# Substitutions in an antibody Fv modelled against a putative pterin-4-alpha-carbinolamine dehydratase

The target was a putative pterin-4-alpha-carbinolamine dehydratase from Micrococcales. Its site combined helical surface, where alanines and a leucine lay among charged residues, with a loop of glycine and histidines.

Target sequence: MTAFTGQELTDTLNDKGLTDWKPQGDAIGTRLLTGDFATGLDLVNKIGAAAEEAGHHPDITLTFPHVDIQLTSHDTGAVTERDLDLAGTISKLAASAGVKADPNAD

Starting Fv: VH: EVQLVESGGGLVQPGGSLRLSCAASGFDISTKKIHWVRQAPGKGLEWVASIFSIIDDDSYADSVKGRFTISADTSKNTAYLQMNSLRAEDTAVYYCARLVHRRRDEGFRRKPEDYWGQGTLVTVSS VL: DIQMTQSPSSLSASVGDRVTITCRASQSIDDELAWYQQKPGKAPKLLIYSASSLFSGVPSRFSGSRSGTDFTLTISSLQPEDFATYYCQQAYSPRTFGQGTKVEIK

Computed backbone of the complex, before any changes:
């Protein structure tokens, strides 16, 4: 399993079109600008279903104006393809809900 | 109790169409990935298509792209496989299934689950 | 498409024999391989998932292993109920089966 760190992680995010996400230490993260709690809760439920099906789970913080997501692979202590795959799914879910991301907010 | 029941199989001429149904009970079909797998008489298993409704994700084997469409009706808790432009090589028993998900996280555990229907026979013959 | 090359296509063995069936993936699939058993007229039954994890209720005489892109199903002591056809399945992207191995008991 390939772990991505440093400039390699940044390059990989760009190559995969994951511009919603930024490196955060040994993880990647994004802020989804949901605007109200009901939109965030619905999105969290969909993200949760995707995570369960993938067998890989993010850290999620749901607040009134936004949902923060962080992904890392705990068995490696770094970002792997599991994180990148799920990040893509989460970005697609946010886009489908009309929710924009601010990866620099954290 | 999780159950998957296929229906809609039958005899159809080449070039014809048929819609298979996969009725689910014991879970919400929209929250799980549903697969269709087929098996031609005396042959091996072939994955055909999958749908994960909650994220609007579907995918198809190359052998059926452009001819088959997978869908779901959450109000009926049922998945469908619409098969168009049928060919003799599409003759098979068609199973719907919930297949075990990938092993990913060590710290979060769900029981792995694998469920198959009984299958429905589709025969494409002139 | 990820091709799964399974061998042998058939074998004959006696009760008590050790049986080994192999699959090779055409590319890396990590540990994302399952083994299925199928008896005539029945749906397949899962034996092994994630290359080496035993599914619930499956007897411990079944085991799976991985070396790179080569995967092995082993039956340590063949029983009369193990007469069946066995399939490997990659679960990496999206799903592909090997062509099957028919195990016949003498």

Numbering ran sequentially along each chain, without an antibody numbering scheme. All structures and binding outcomes were computed, and none was measured. Each round was built on and compared with the incumbent, the best design so far.

## Round 1: heavy I to L at position 55, R to K at position 102

Heavy I55, in CDR-H2, packed against target T89 and L93, while heavy R102, in CDR-H3, grazed target A54, G55 and D85. The sequence containing both substitutions was predicted to bind more loosely and was dropped. No reliable pose emerged, so contacts could not explain the loss.

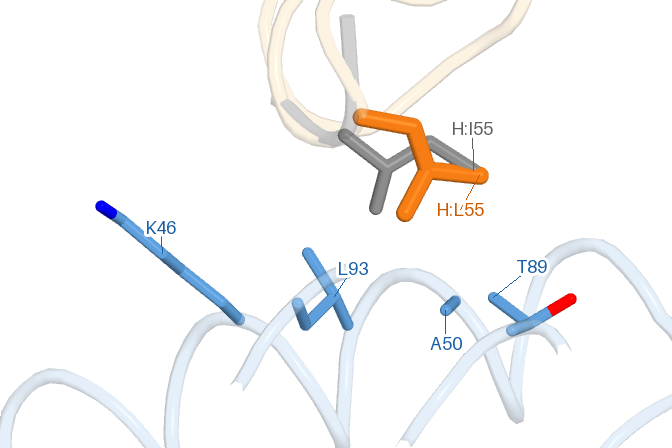
Heavy I to L at position 55 near target T89 and L93, with the old side chain gray, the new one orange and target residues blue. The close-ups each come from a single predicted structure, whose polar contacts are dashed; the text goes by what most predictions agree on, which may be fewer bonds.

## Round 2: heavy I to L at position 55, R to D at position 103, F to Y at position 108

Heavy I55 rested on target T89 and L93, heavy R103 had no lasting contact, and heavy F108 lay against target E52 and H57. The binder bearing these substitutions was modelled to stick better and became the incumbent.

Heavy L55 kept the packing and added a backbone hydrogen bond to target K92, while heavy D103 brushed target G55. Heavy Y108 kept its packing and hydrogen-bonded to target E52, as its added hydroxyl allowed. Either new bond may have helped.

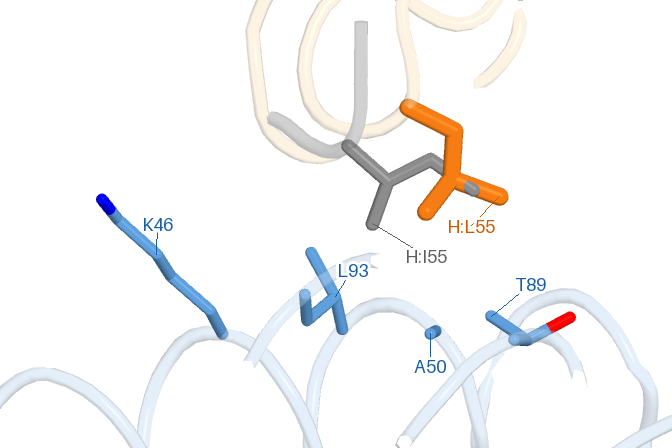
Heavy I to L at position 55, with target K46, A50, T89 and L93.

## Round 3: heavy I to L at position 54, E to S at position 106

Heavy I54 packed on target K46, and heavy E106 skimmed target D75. The pair seemed to help predicted binding and was carried forward.

Heavy L54 spread across target K46, A49, A50 and L93, while heavy S106 stayed marginal. Leucine, branching farther from the backbone, probably fitted this hydrophobic patch better, although removing an acid near target D75 could also have contributed.

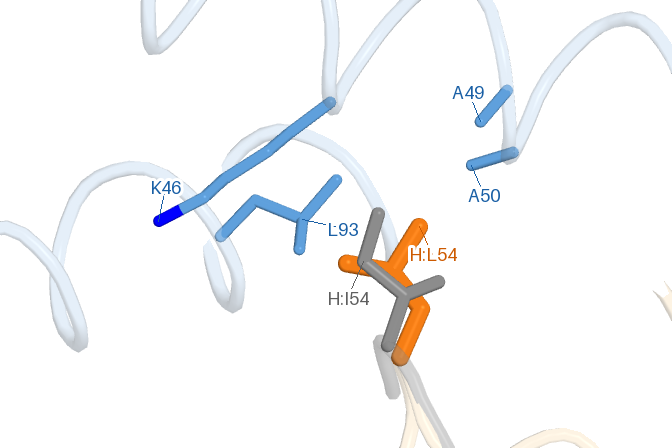
Heavy I to L at position 54, with target K46, A49, A50 and L93.

## Round 4: heavy H to P at position 101

Heavy H101 packed against target E53. The sequence containing proline was predicted to bind more tightly and became the incumbent.

Heavy P101 kept that contact, while heavy D103 lost its packing on target G55 and its proximity to the like-charged target E52. Proline restricts the backbone, so it may have shaped CDR-H3 in a way that eased this repulsion.

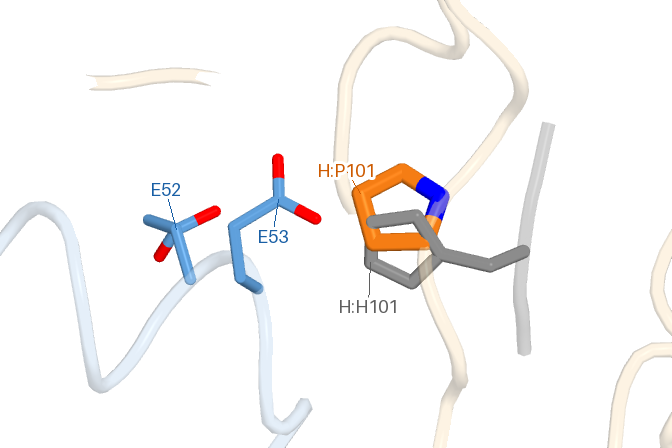
Heavy H to P at position 101, with target E52 and E53.

## Round 5: heavy F to I at position 52, L to I at position 54

Heavy F52 covered target A50 and E53, and heavy L54 touched target K46 and L93. The binder bearing both isoleucines was modelled to stick far worse and was discarded.

Heavy I52 lost target A50, heavy I54 exchanged target L93 for N45, and heavy L55 lost target T89 and K92. The beta-branched side chains apparently seated CDR-H2 less well on the helices.

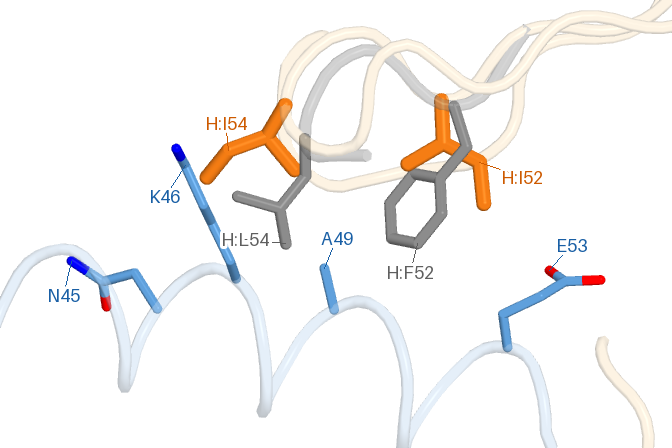
Heavy L to I at position 54 and F to I at position 52, with target N45, K46, A49 and E53, the old binder overlaid on the new pose.

## Round 6: heavy F to I at position 52, R to K at position 102

Heavy F52 packed on target A50 and E53, while heavy R102 lightly touched target E52 through G55. The pair seemed to hurt predicted binding greatly and was not kept.

Heavy K102 packed on target A54, but heavy I52 again missed target A50, and heavy L54 and L55 lost target L93 and T89, respectively. The recurring pattern suggested that the phenyl ring supported its neighbours, though the lysine's share remained unresolved.

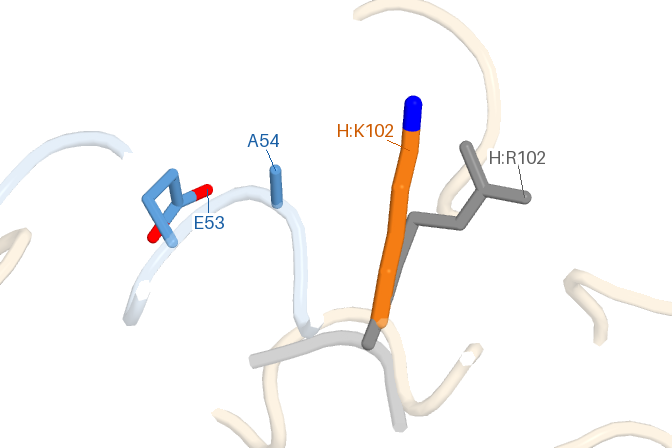
Heavy R to K at position 102, with target E53 and A54.

## Round 7: heavy K to N at position 32, light E to D at position 32

Heavy K32, in CDR-H1, grazed target E53, and light E32, in CDR-L1, made no stable contact. The sequence containing both substitutions was predicted to bind more tightly and became the incumbent.

Neither new residue held a contact. Heavy L54 gained target A50, and heavy K33 traded a backbone hydrogen bond to target E53 for packing and a salt bridge. Any benefit was probably indirect, and the bridge alone was insufficient, having also appeared in rounds 5 and 6.

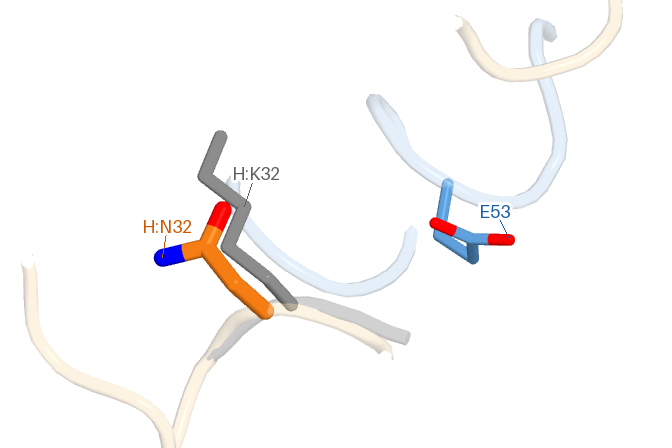
Heavy K to N at position 32, with target E53.

## Round 8: heavy F to H at position 52, R to M at position 104

Heavy F52 lay on target A50 and E53. Heavy R104 hydrogen-bonded through its backbone to target G55 and R82, and packed on the latter. The binder bearing these substitutions was modelled to stick far worse and was dropped.

Heavy M104 preserved those contacts, whereas heavy H52 lost target A50 and heavy L55 lost target T89 and K92. The smaller, more polar ring was therefore the likelier cause.

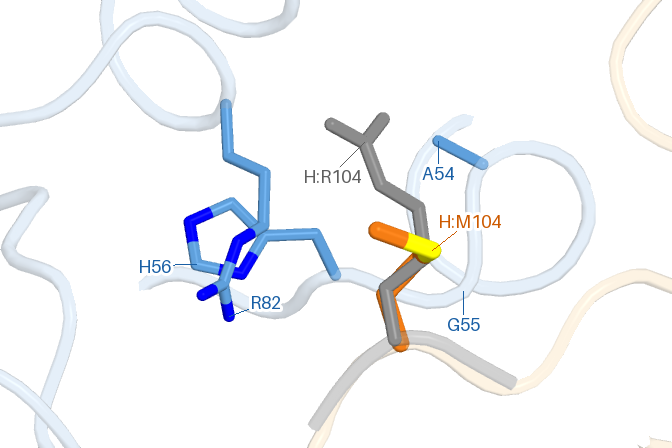
Heavy R to M at position 104, with target G55, H56 and R82.

## Round 9: heavy L to F at position 54, R to K at position 110

Heavy L54 occupied the patch formed by target K46, A49, A50 and L93. Heavy R110 made a salt bridge with target E52 and hydrogen-bonded to its backbone. The pair seemed to hurt predicted binding severely and was discarded.

Heavy F54 shifted toward target N45, losing A50 and L93, and heavy K110 only brushed target E52. The ring may have been too bulky, and lysine lacked the reach and branched hydrogen-bonding group of arginine.

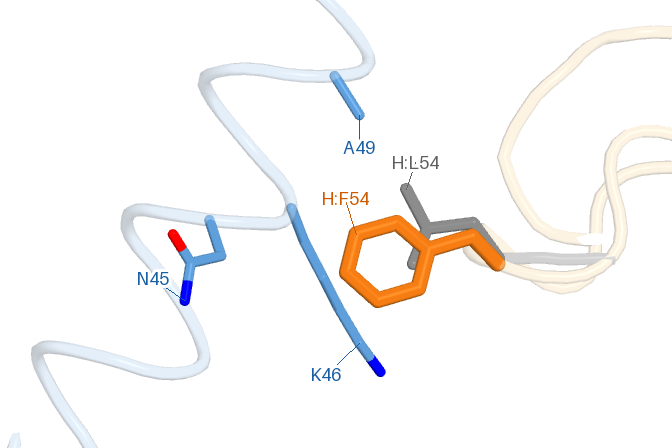
Heavy L to F at position 54, with target N45, K46 and A49, the old binder overlaid on the new pose.

## Round 10: heavy D to N at position 56, D to Q at position 105, Y to R at position 108

Heavy D56 grazed target K92. Heavy D105 hydrogen-bonded to target G55, H56 and H57 and formed a salt bridge with target R82, while heavy Y108 engaged target E52 and H57. The sequence containing these substitutions was predicted to bind far more loosely and was not kept.

Heavy N56 had no lasting contact, heavy Q105 lost the salt bridge and the hydrogen bond to target H56, and heavy R108 lost target E52. Removing the charge partner of target R82 and the tyrosine both plausibly contributed.

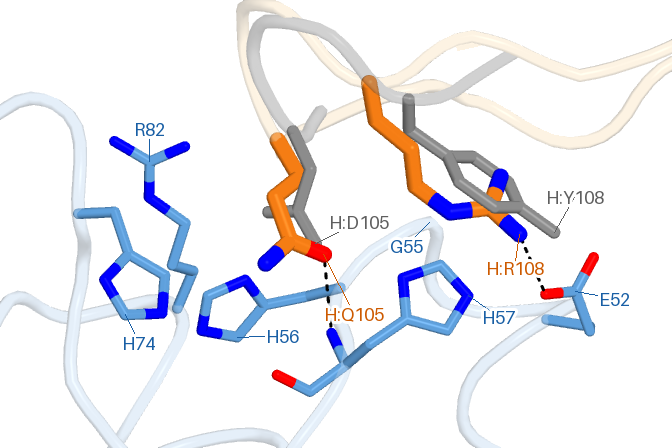
Heavy D to Q at position 105 and Y to R at position 108, with target E52, H56, H57 and R82.

## Round 11: heavy K to E at position 111, E to D at position 113

Neither CDR-H3 residue steadily touched the target. The binder bearing both substitutions was modelled to stick worse and was dropped.

The replacements also stayed clear, but heavy Y108 lost target E52 and H57. The charge reversal or the shorter acid may have reshaped the loop.

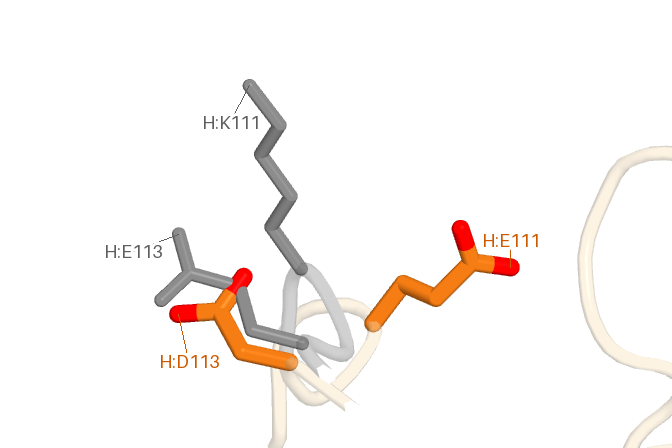
Heavy K to E at position 111 and E to D at position 113, with no target residue near enough to draw.

## Round 12: heavy L to I at position 54, R to Y at position 104

Heavy L54 spanned target K46, A49, A50 and L93, and heavy R104 engaged target G55 and R82. The pair seemed to hurt predicted binding greatly and was discarded.

Heavy I54 retained only target K46, and heavy Y104 lost the backbone hydrogen bond to target R82. Isoleucine's reduced coverage echoed rounds 3 and 5, although the tyrosine may have added to the loss.

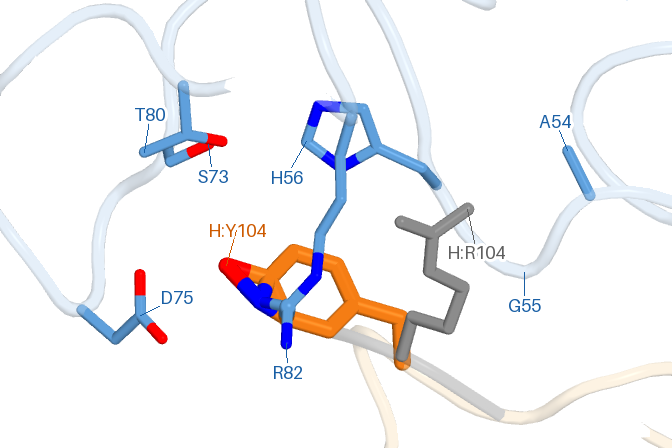
Heavy R to Y at position 104, with target G55, H56 and R82.

## Round 13: heavy Y to F at position 108

Heavy Y108 packed on target E52 and H57 and hydrogen-bonded to the glutamate. The sequence containing phenylalanine was predicted to bind more loosely and was not kept.

Heavy F108 held no stable contact, and heavy R110 lost its hydrogen bond to the backbone of target E52. This lone substitution isolated the hydroxyl, which probably anchored the ring and contributed in round 2.

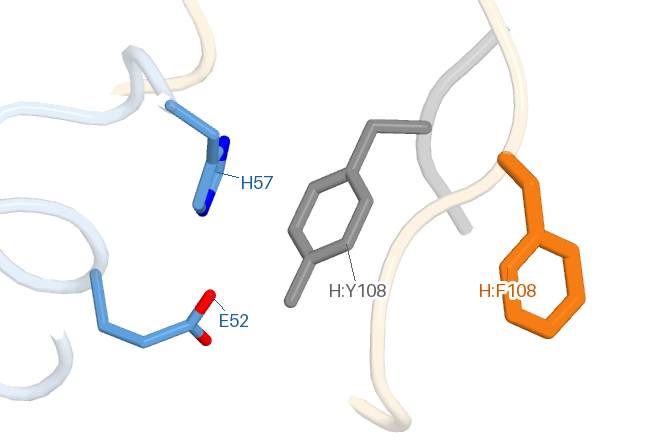
Heavy Y to F at position 108, with target E52 and H57.

## Round 14: heavy K to H at position 33, Y to R at position 108

Heavy K33 formed a salt bridge with target E53, and heavy Y108 contacted target E52 and H57. The binder bearing these substitutions was modelled to stick far worse and was dropped.

Heavy H33 replaced the bridge with hydrogen bonds, and heavy R108 merely skimmed target H57. Despite its complementary charge, arginine again missed target E52, suggesting that ring packing mattered here.

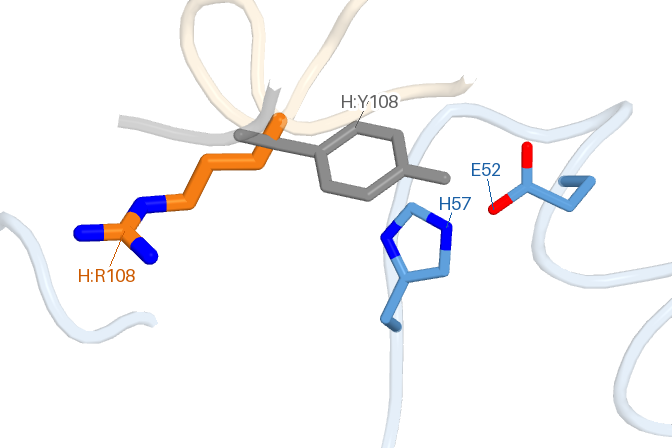
Heavy Y to R at position 108, with target E52 and H57.

## Round 15: heavy T to I at position 31, F to Y at position 52

Heavy T31 packed on target A49, and heavy F52 on target A50 and E53. The pair seemed to hurt predicted binding severely and was discarded.

Heavy I31 kept its contact, but heavy Y52 lost target A50, as isoleucine and histidine had. The hydroxyl may have suited this nonpolar spot poorly, though position 52 was never changed alone.

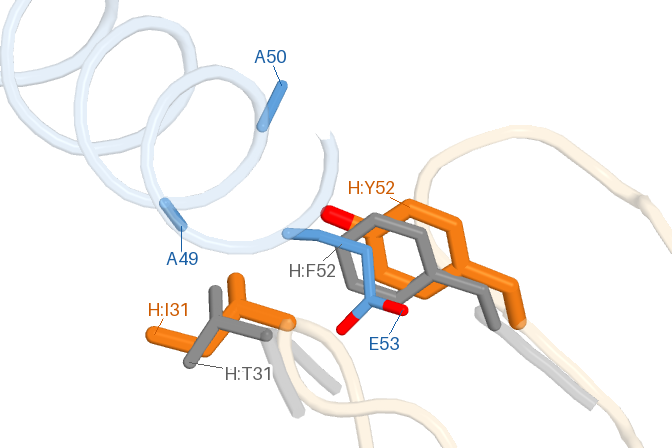
Heavy F to Y at position 52 and T to I at position 31, with target A49, A50 and E53.

## The final design and the target's preferences

The round 7 design was best overall, with a confidently modelled interface and far better predicted binding than the start. It carried heavy N32, L54, L55, P101, D103, S106 and Y108, and light D32.

Final Fv: VH: EVQLVESGGGLVQPGGSLRLSCAASGFDISTNKIHWVRQAPGKGLEWVASIFSLLDDDSYADSVKGRFTISADTSKNTAYLQMNSLRAEDTAVYYCARLVPRDRDSGYRRKPEDYWGQGTLVTVSS VL: DIQMTQSPSSLSASVGDRVTITCRASQSIDDDLAWYQQKPGKAPKLLIYSASSLFSGVPSRFSGSRSGTDFTLTISSLQPEDFATYYCQQAYSPRTFGQGTKVEIK

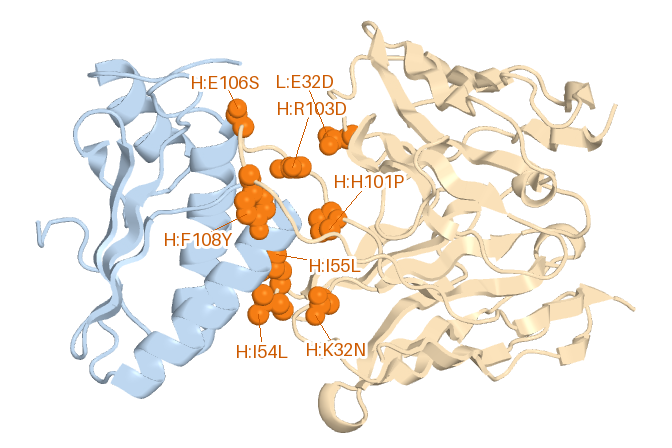
The final complex, with the target pale blue, the binder pale orange and side chains differing from the start as orange spheres.

On the helices, the predictions favored hydrophobic side chains of particular shape: heavy F52 over target A50 and E53, heavy L54 across target K46, A49, A50 and L93, and heavy L55 on target T89 and L93. Around the acidic residues, they favored heavy K33 and P101 at target E53, and heavy Y108 and R110 at target E52. At the target loop, they favored the backbone bonding of heavy R104 and the short acid of heavy D105, which also paired with target R82.

The predictions argued against replacing heavy F52, placing isoleucine or phenylalanine at heavy position 54, removing the ring or hydroxyl of heavy Y108, and assuming that CDR-H3 residues outside the interface were free to change. Only heavy positions 101 and 108 were varied alone, so the other preferences remained inferences from combined substitutions and modelled contacts.